The target is the flagellar FliJ protein.

Target sequence: MADAFRLQSILDLSITRMDEAAKALAALMASEKDQTQKLQMLEQYRAEYQGQFMAAARTGLTPNQWSNYRAFLARIDDAIVHQQRQVDHSRDRAQAGQREWLDTRTRVKAFETLSDRHQVTVQRKQAKAEQRVADDRSGRQVNQD

Starting binder sequence: MSIEEELVRALAKALADEDSPKEEVKAVIREFRGRGLSLNEIYDIALEHKDEIFELVDELQAQ

All structures and effects here come from comparing computer predictions, and none is measured.

What does Lys22→Glu do in the binder's second helix?

Prediction: The mutant is a poorer predicted binder, so the starting design remains the baseline. Lys22 lies against target Ser9 and Leu13, with a backbone hydrogen bond to Ser9. The glutamate version has no reliable pose, leaving the cause uncertain.

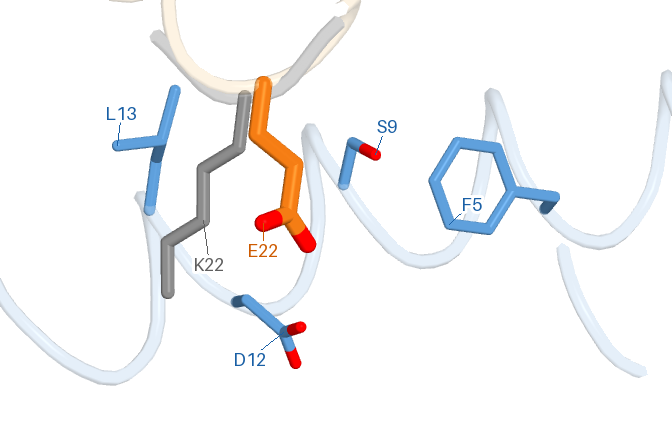
Lys22→Glu near target Ser9, Asp12 and Leu13, with the old side chain gray, the new one orange and target residues blue. Throughout, dashed lines are the polar contacts of just the one model drawn; a bond that most other predictions lack is treated as absent in the text.

What about Tyr43→Phe, in the third helix?

Prediction: This is a better predicted binder and becomes the baseline. Tyr43 touches target Ile10, Ser14, Arg107 and Phe111 and hydrogen-bonds to the Ser14 backbone. Phenylalanine gives up that bond, keeps the packing and adds Leu13 and Arg17, suggesting that a plain ring fits this site more closely.

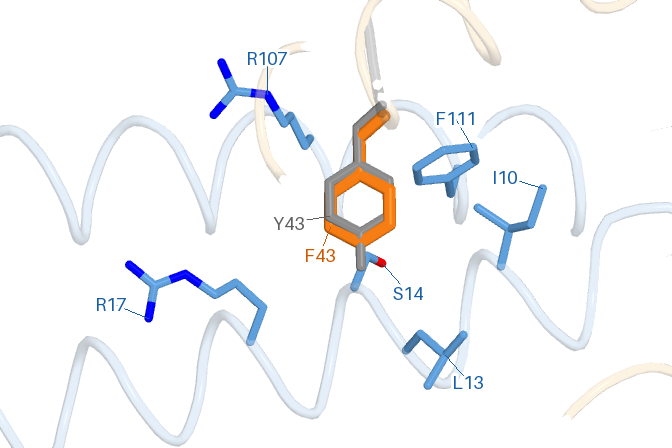
Tyr43→Phe among target Ile10, Leu13, Ser14, Arg17, Arg107 and Phe111.

How does Asn40→Asp/Ala46→Phe fare, on the same helix?

Prediction: It is expected to be a stronger binder, and both mutations are carried forward. Asn40 hydrogen-bonds to target Glu100 and Arg107, whereas aspartate forms salt bridges with Arg17 and Arg107, despite the nearby negative Glu100. Ala46 only grazes the target, while phenylalanine rests against its Ile10, Phe111 and Leu114. Either mutation could account for the gain.

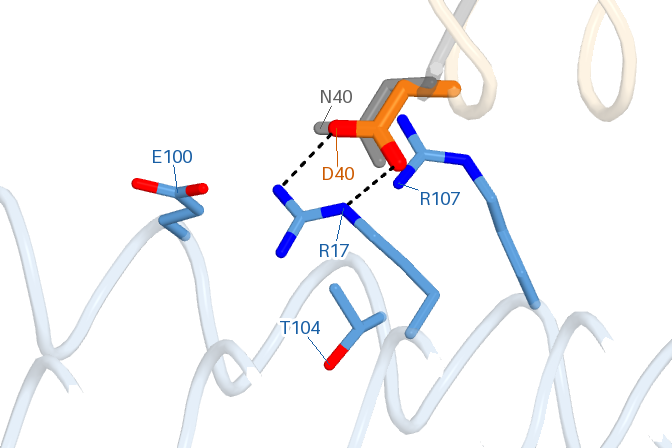
Asn40→Asp beside target Arg17, Glu100 and Arg107.

What follows from Asp40→Asn/Phe54→Gln, also in the third helix?

Prediction: A far poorer predicted binder results, with no dependable pose. The pair removes both the charge that engages the target's arginines and a ring that contacts its Leu7, Leu114 and His118.

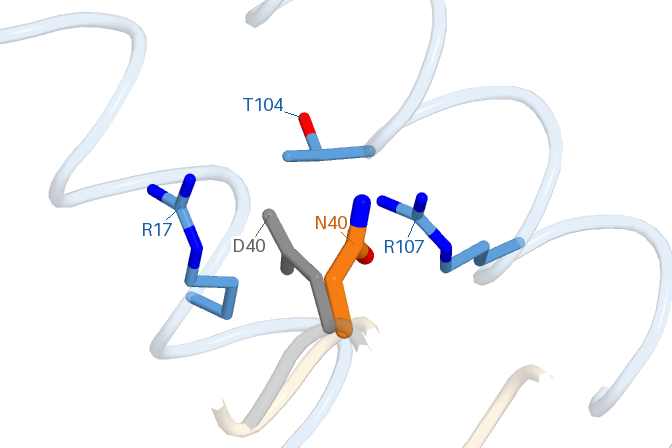
Asp40→Asn, overlaid on the baseline pose, near target Arg17, Thr104 and Arg107.

And Phe54→Gln alone?

Prediction: This mutant is expected to be a much weaker binder than the baseline. Glutamine only brushes target Arg6 and His118, so losing the ring's hydrophobic contact with Leu7 and Leu114 is a plausible cost in this background.

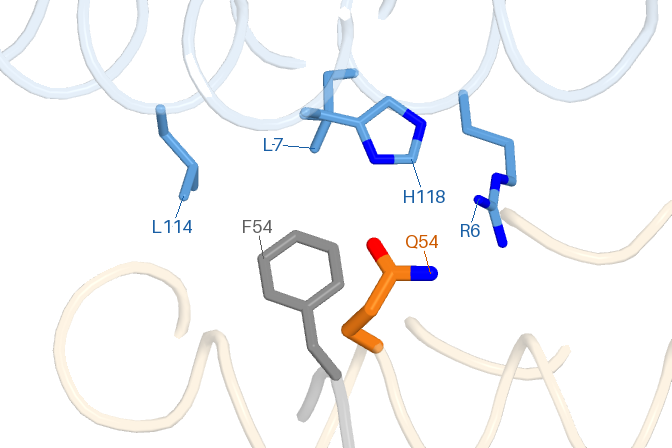
Phe54→Gln with target Arg6, Leu7, Leu114 and His118.

What happens a helical turn away, with Lys50→Phe?

Prediction: It is a comparable predicted binder, and Lys50 stays. Lysine already touches target Leu114, and the ring adds Leu7 and His118. However, binder Phe46 and Phe54 both lose Leu114, so packing may simply be redistributed.

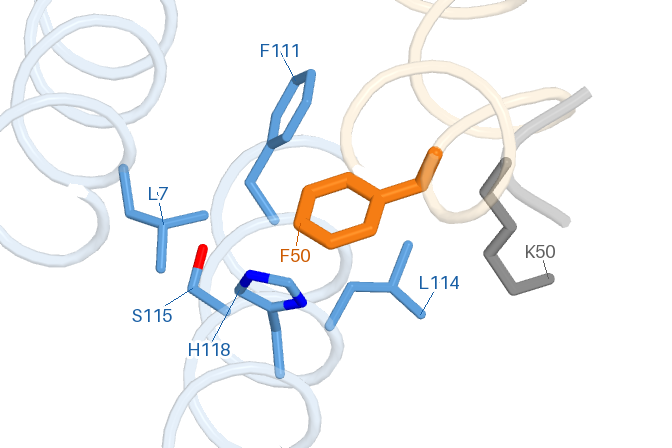
Lys50→Phe near target Leu7, Leu114 and His118.

Where does Arg9→Glu/Val25→Phe, in the first and second helices, lead?

Prediction: A weaker binder is expected. Binder position 9 makes no consistent target contact with either side chain. Val25 touches target Ile10, and phenylalanine also reaches Ser9 and Leu13, while binder Lys22 loses Ser9. These contacts do not clearly explain the decline.

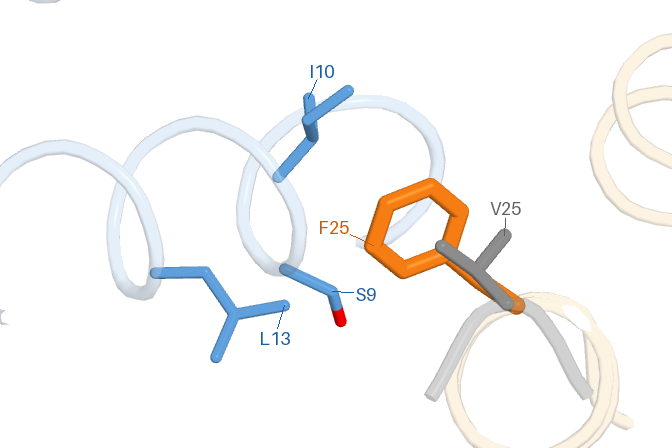
Val25→Phe beside target Ser9, Ile10 and Leu13.

How does the third helix take Leu39→Pro/Phe54→Leu?

Prediction: The mutant is a much poorer predicted binder and cannot be placed with confidence. Leu39 normally leans on target Arg17. Proline may disturb the helix, and leucine at 54 offers less surface than the ring, but their effects are not separated.

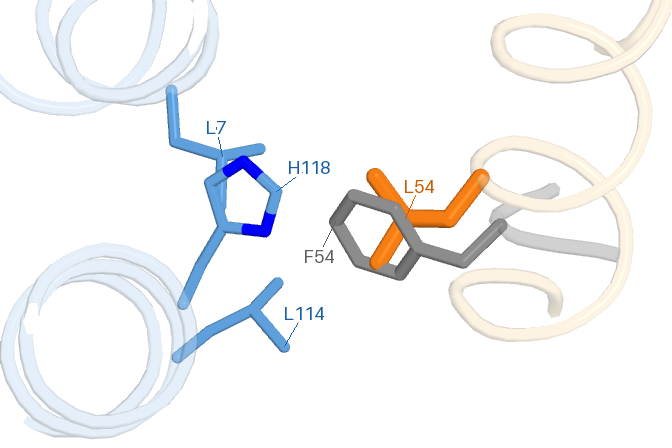
Phe54→Leu with target Leu7, Leu114 and His118.

What should we expect of Asp40→Glu/Phe54→Tyr?

Prediction: This is a far poorer predicted binder, with an uncertain pose. Glutamate keeps the charge that pairs with target Arg17 and Arg107 but lengthens its reach, while tyrosine adds a hydroxyl to a ring lying by target leucines. Either might upset the fit.

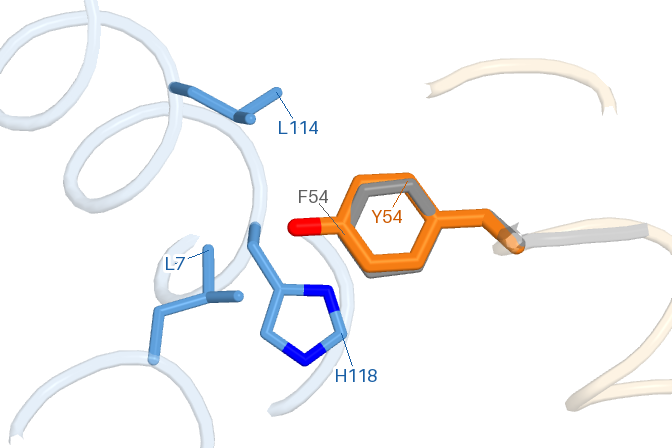
Phe54→Tyr, overlaid on the baseline pose, near target Leu7, Leu114 and His118.

What of Ala16→Asp/Phe43→Lys, in the first and third helices?

Prediction: It is expected to be a far weaker binder, and no trustworthy pose emerges. Ala16 only skims target Arg6, whereas Phe43 is surrounded by target residues, including Ile10, Leu13 and Phe111. A charge in that greasy site is probably costly, though Asp16 may contribute.

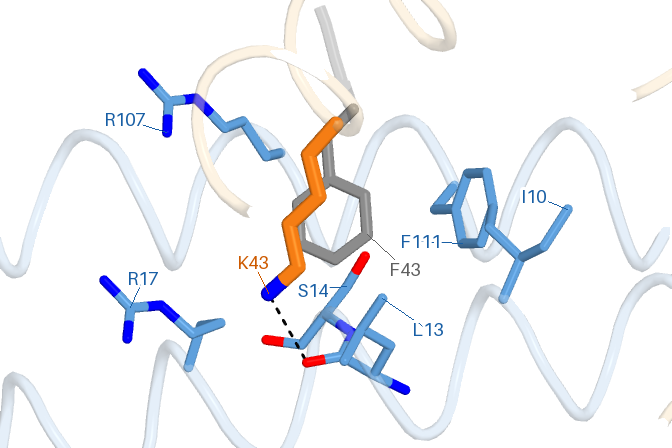
Phe43→Lys among target Ile10, Leu13, Arg17, Arg107 and Phe111.

What does Pro21→Leu do at the start of the second helix?

Prediction: It gives a much poorer predicted binder. Both residues touch target Arg6. Elsewhere, binder Asp17 loses its backbone hydrogen bond to Arg6, and binder Lys26 gains target Leu13. Such small shifts hardly explain the drop; proline may help define where the helix begins.

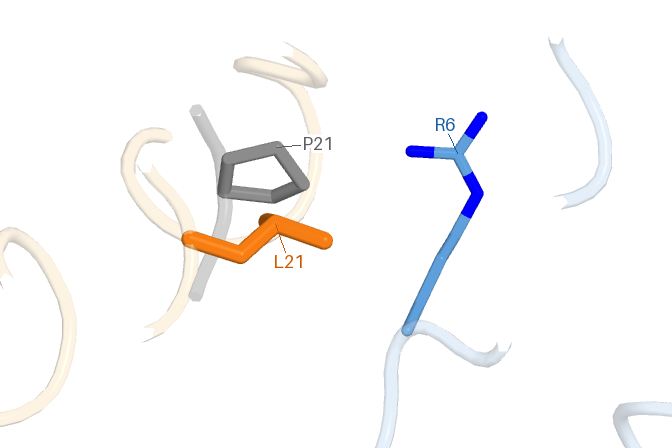
Pro21→Leu beside target Arg6.

How about Asp17→Ile/Phe43→Met, in a loop and the third helix?

Prediction: A much weaker binder is expected. Ile17 keeps the backbone hydrogen bond to target Arg6. Methionine retains most of the ring's partners but misses target Leu13 and Arg17, and binder Val25 loses target Ile10. A flexible chain may fill the site less well, although the loop mutation could also matter.

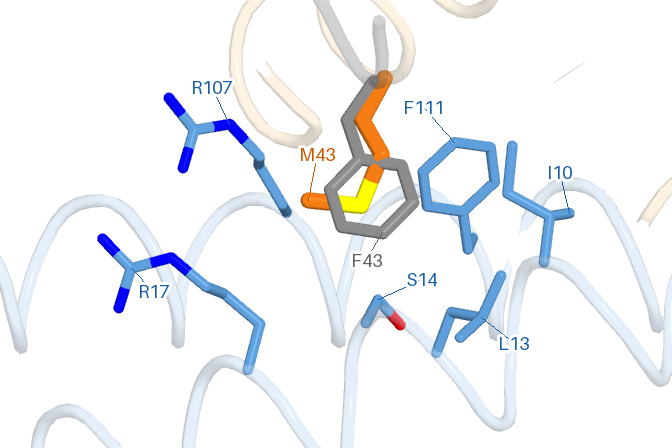
Phe43→Met among target Ile10, Leu13, Ser14, Arg17, Arg107 and Phe111.

What comes of Lys22→Leu/Phe54→Tyr?

Prediction: The result is a far poorer predicted binder. In the baseline, Lys22 touches target Ser9, and Phe54 meets target Leu7, Leu114 and His118. Without a reliable pose for the mutant, we cannot say which contacts suffer.

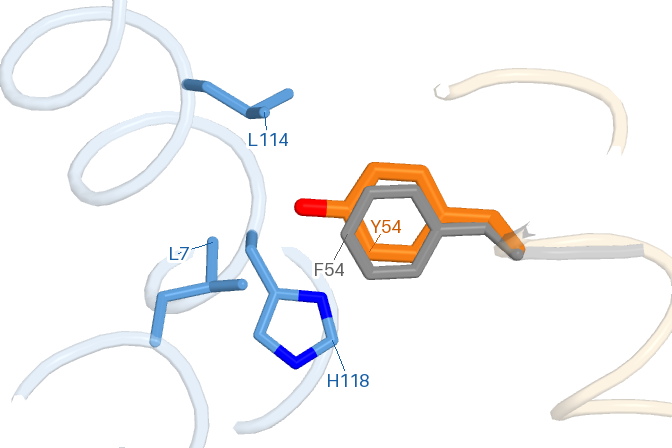
Phe54→Tyr, placed on the baseline pose, with target Leu7, Leu114 and His118.

And Asp44→Glu/Phe54→Lys, both in the third helix?

Prediction: This mutant is expected to be a far weaker binder, and its pose is unresolved. A longer acid might strain the salt bridge from Asp44 to target Arg107, and lysine would bring charge to the target leucines that Phe54 covers. Neither effect is isolated.

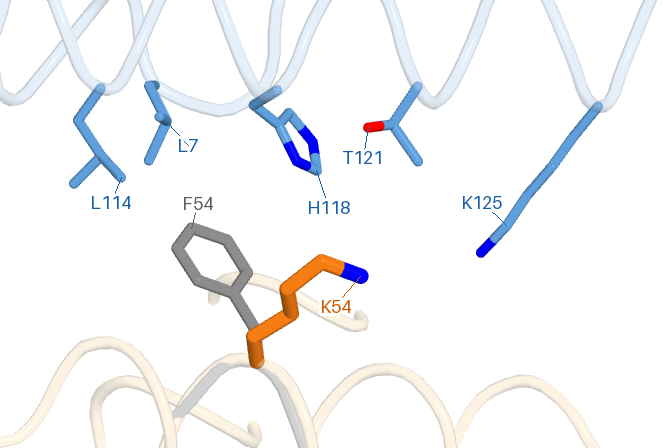
Phe54→Lys, overlaid on the baseline pose, near target Leu7, Leu114, His118 and Lys125.

How does Phe46→Ala/Phe54→Gln compare?

Prediction: It is a better predicted binder and the new baseline. Ala46 gives up the ring's packing and only grazes target Ile10 and Phe111. Gln54 leaves target Leu114 and His118 and lies against Arg6 and Leu7. Binder Leu11 and Leu15 gain target Ile10, and binder Lys22 regains its backbone hydrogen bond to Ser9, while backbone bonds to Arg6 disappear. Since Phe54→Gln alone does badly, its effect depends on position 46. The smaller alanine probably lets the binder settle in a way that suits glutamine.

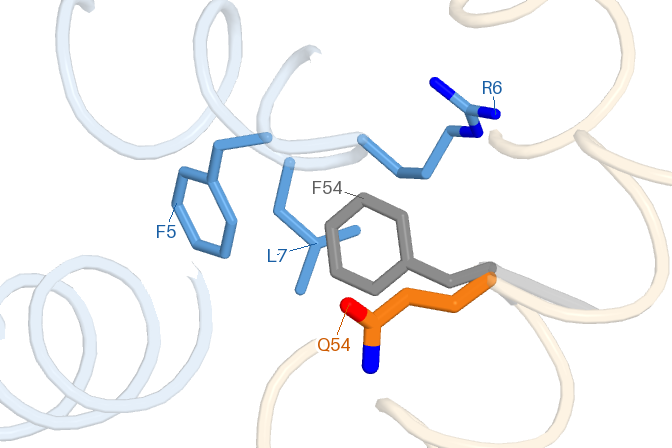
Phe54→Gln near target Phe5, Arg6 and Leu7, with the previous binder overlaid on the new pose.

What does Phe43→Tyr/Ile53→Arg do to this baseline?

Prediction: It yields a much poorer predicted binder with no secure pose. Tyrosine restores the hydroxyl disfavored earlier, and arginine puts a charge where Ile53, in the third helix, meets target Leu7. Both could contribute.

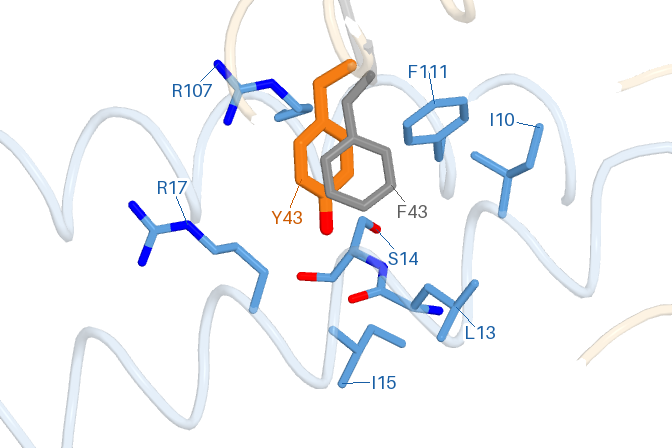
Phe43→Tyr, overlaid on the baseline pose, among target Ile10, Leu13, Ser14 and Phe111.

What about Ile53→Met/Val57→Ala, late in the third helix?

Prediction: It is expected to be about as strong a binder, so the baseline stands. Methionine only brushes target Leu7 and Ile10, while alanine keeps valine's contact with target Arg6. New hydrogen bonds to Arg6, from binder Gln61 and the Leu15 backbone, may offset the looser packing.

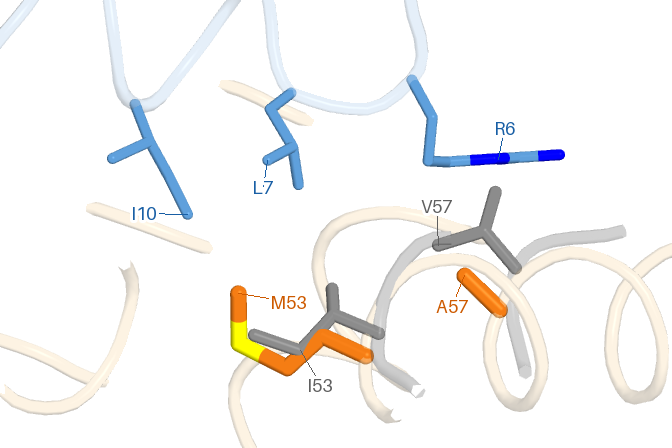
Ile53→Met/Val57→Ala beside target Arg6, Leu7 and Ile10.

What is the effect of Lys26→Ala/Asp40→Asn?

Prediction: A far weaker binder is expected, with no convincing pose. Alanine shortens a second-helix side chain that rests on target Leu13, and asparagine cannot form salt bridges with target Arg17 and Arg107. This fits a role for charge at position 40 without proving it.

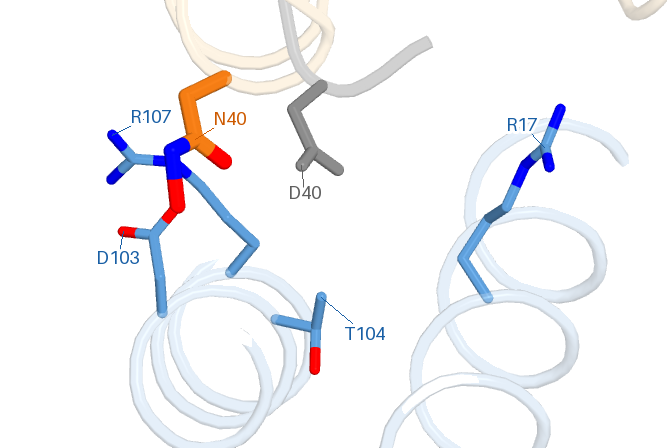
Asp40→Asn near target Arg17, Asp103, Thr104 and Arg107.

The best design overall carries Asn40→Asp/Tyr43→Phe/Phe54→Gln and is a far better predicted binder than the start, with a confidently modelled interface.

Final sequence: MSIEEELVRALAKALADEDSPKEEVKAVIREFRGRGLSLDEIFDIALEHKDEIQELVDELQAQ

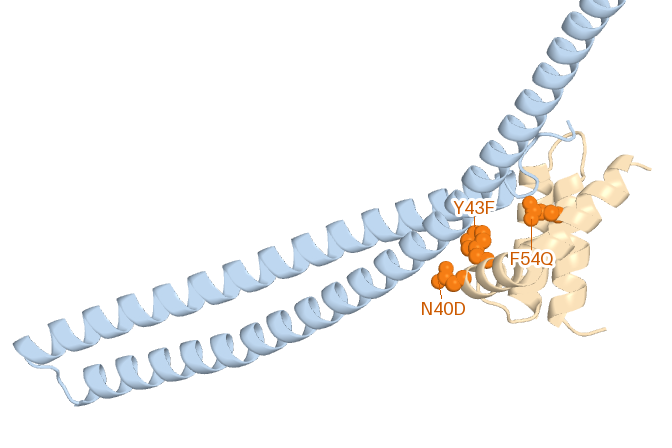
The final complex, with the target pale blue, the binder pale orange and side chains that differ from the start as orange spheres.

What, then, does FliJ want from a binder? The predictions favor phenylalanine over tyrosine at binder position 43, amid target Ile10, Leu13 and Phe111. They favor acids facing the target's arginines: Asp40 with Arg17 and Arg107, Asp44 with Arg107, and Asp58 with Arg6. Around these, binder Leu11, Leu15, Val25, Leu47 and Ile53 cover the target's hydrophobic surface.

Binder positions 46 and 54 are best chosen together, since glutamine at 54 is favored with alanine at 46 but not with phenylalanine. The predictions argue against leucine at 21 and glutamate at 22. Less certainly, because the evidence comes from paired mutations, they also discourage lysine or methionine at 43, proline at 39, arginine at 53, and a neutral or longer side chain at 40.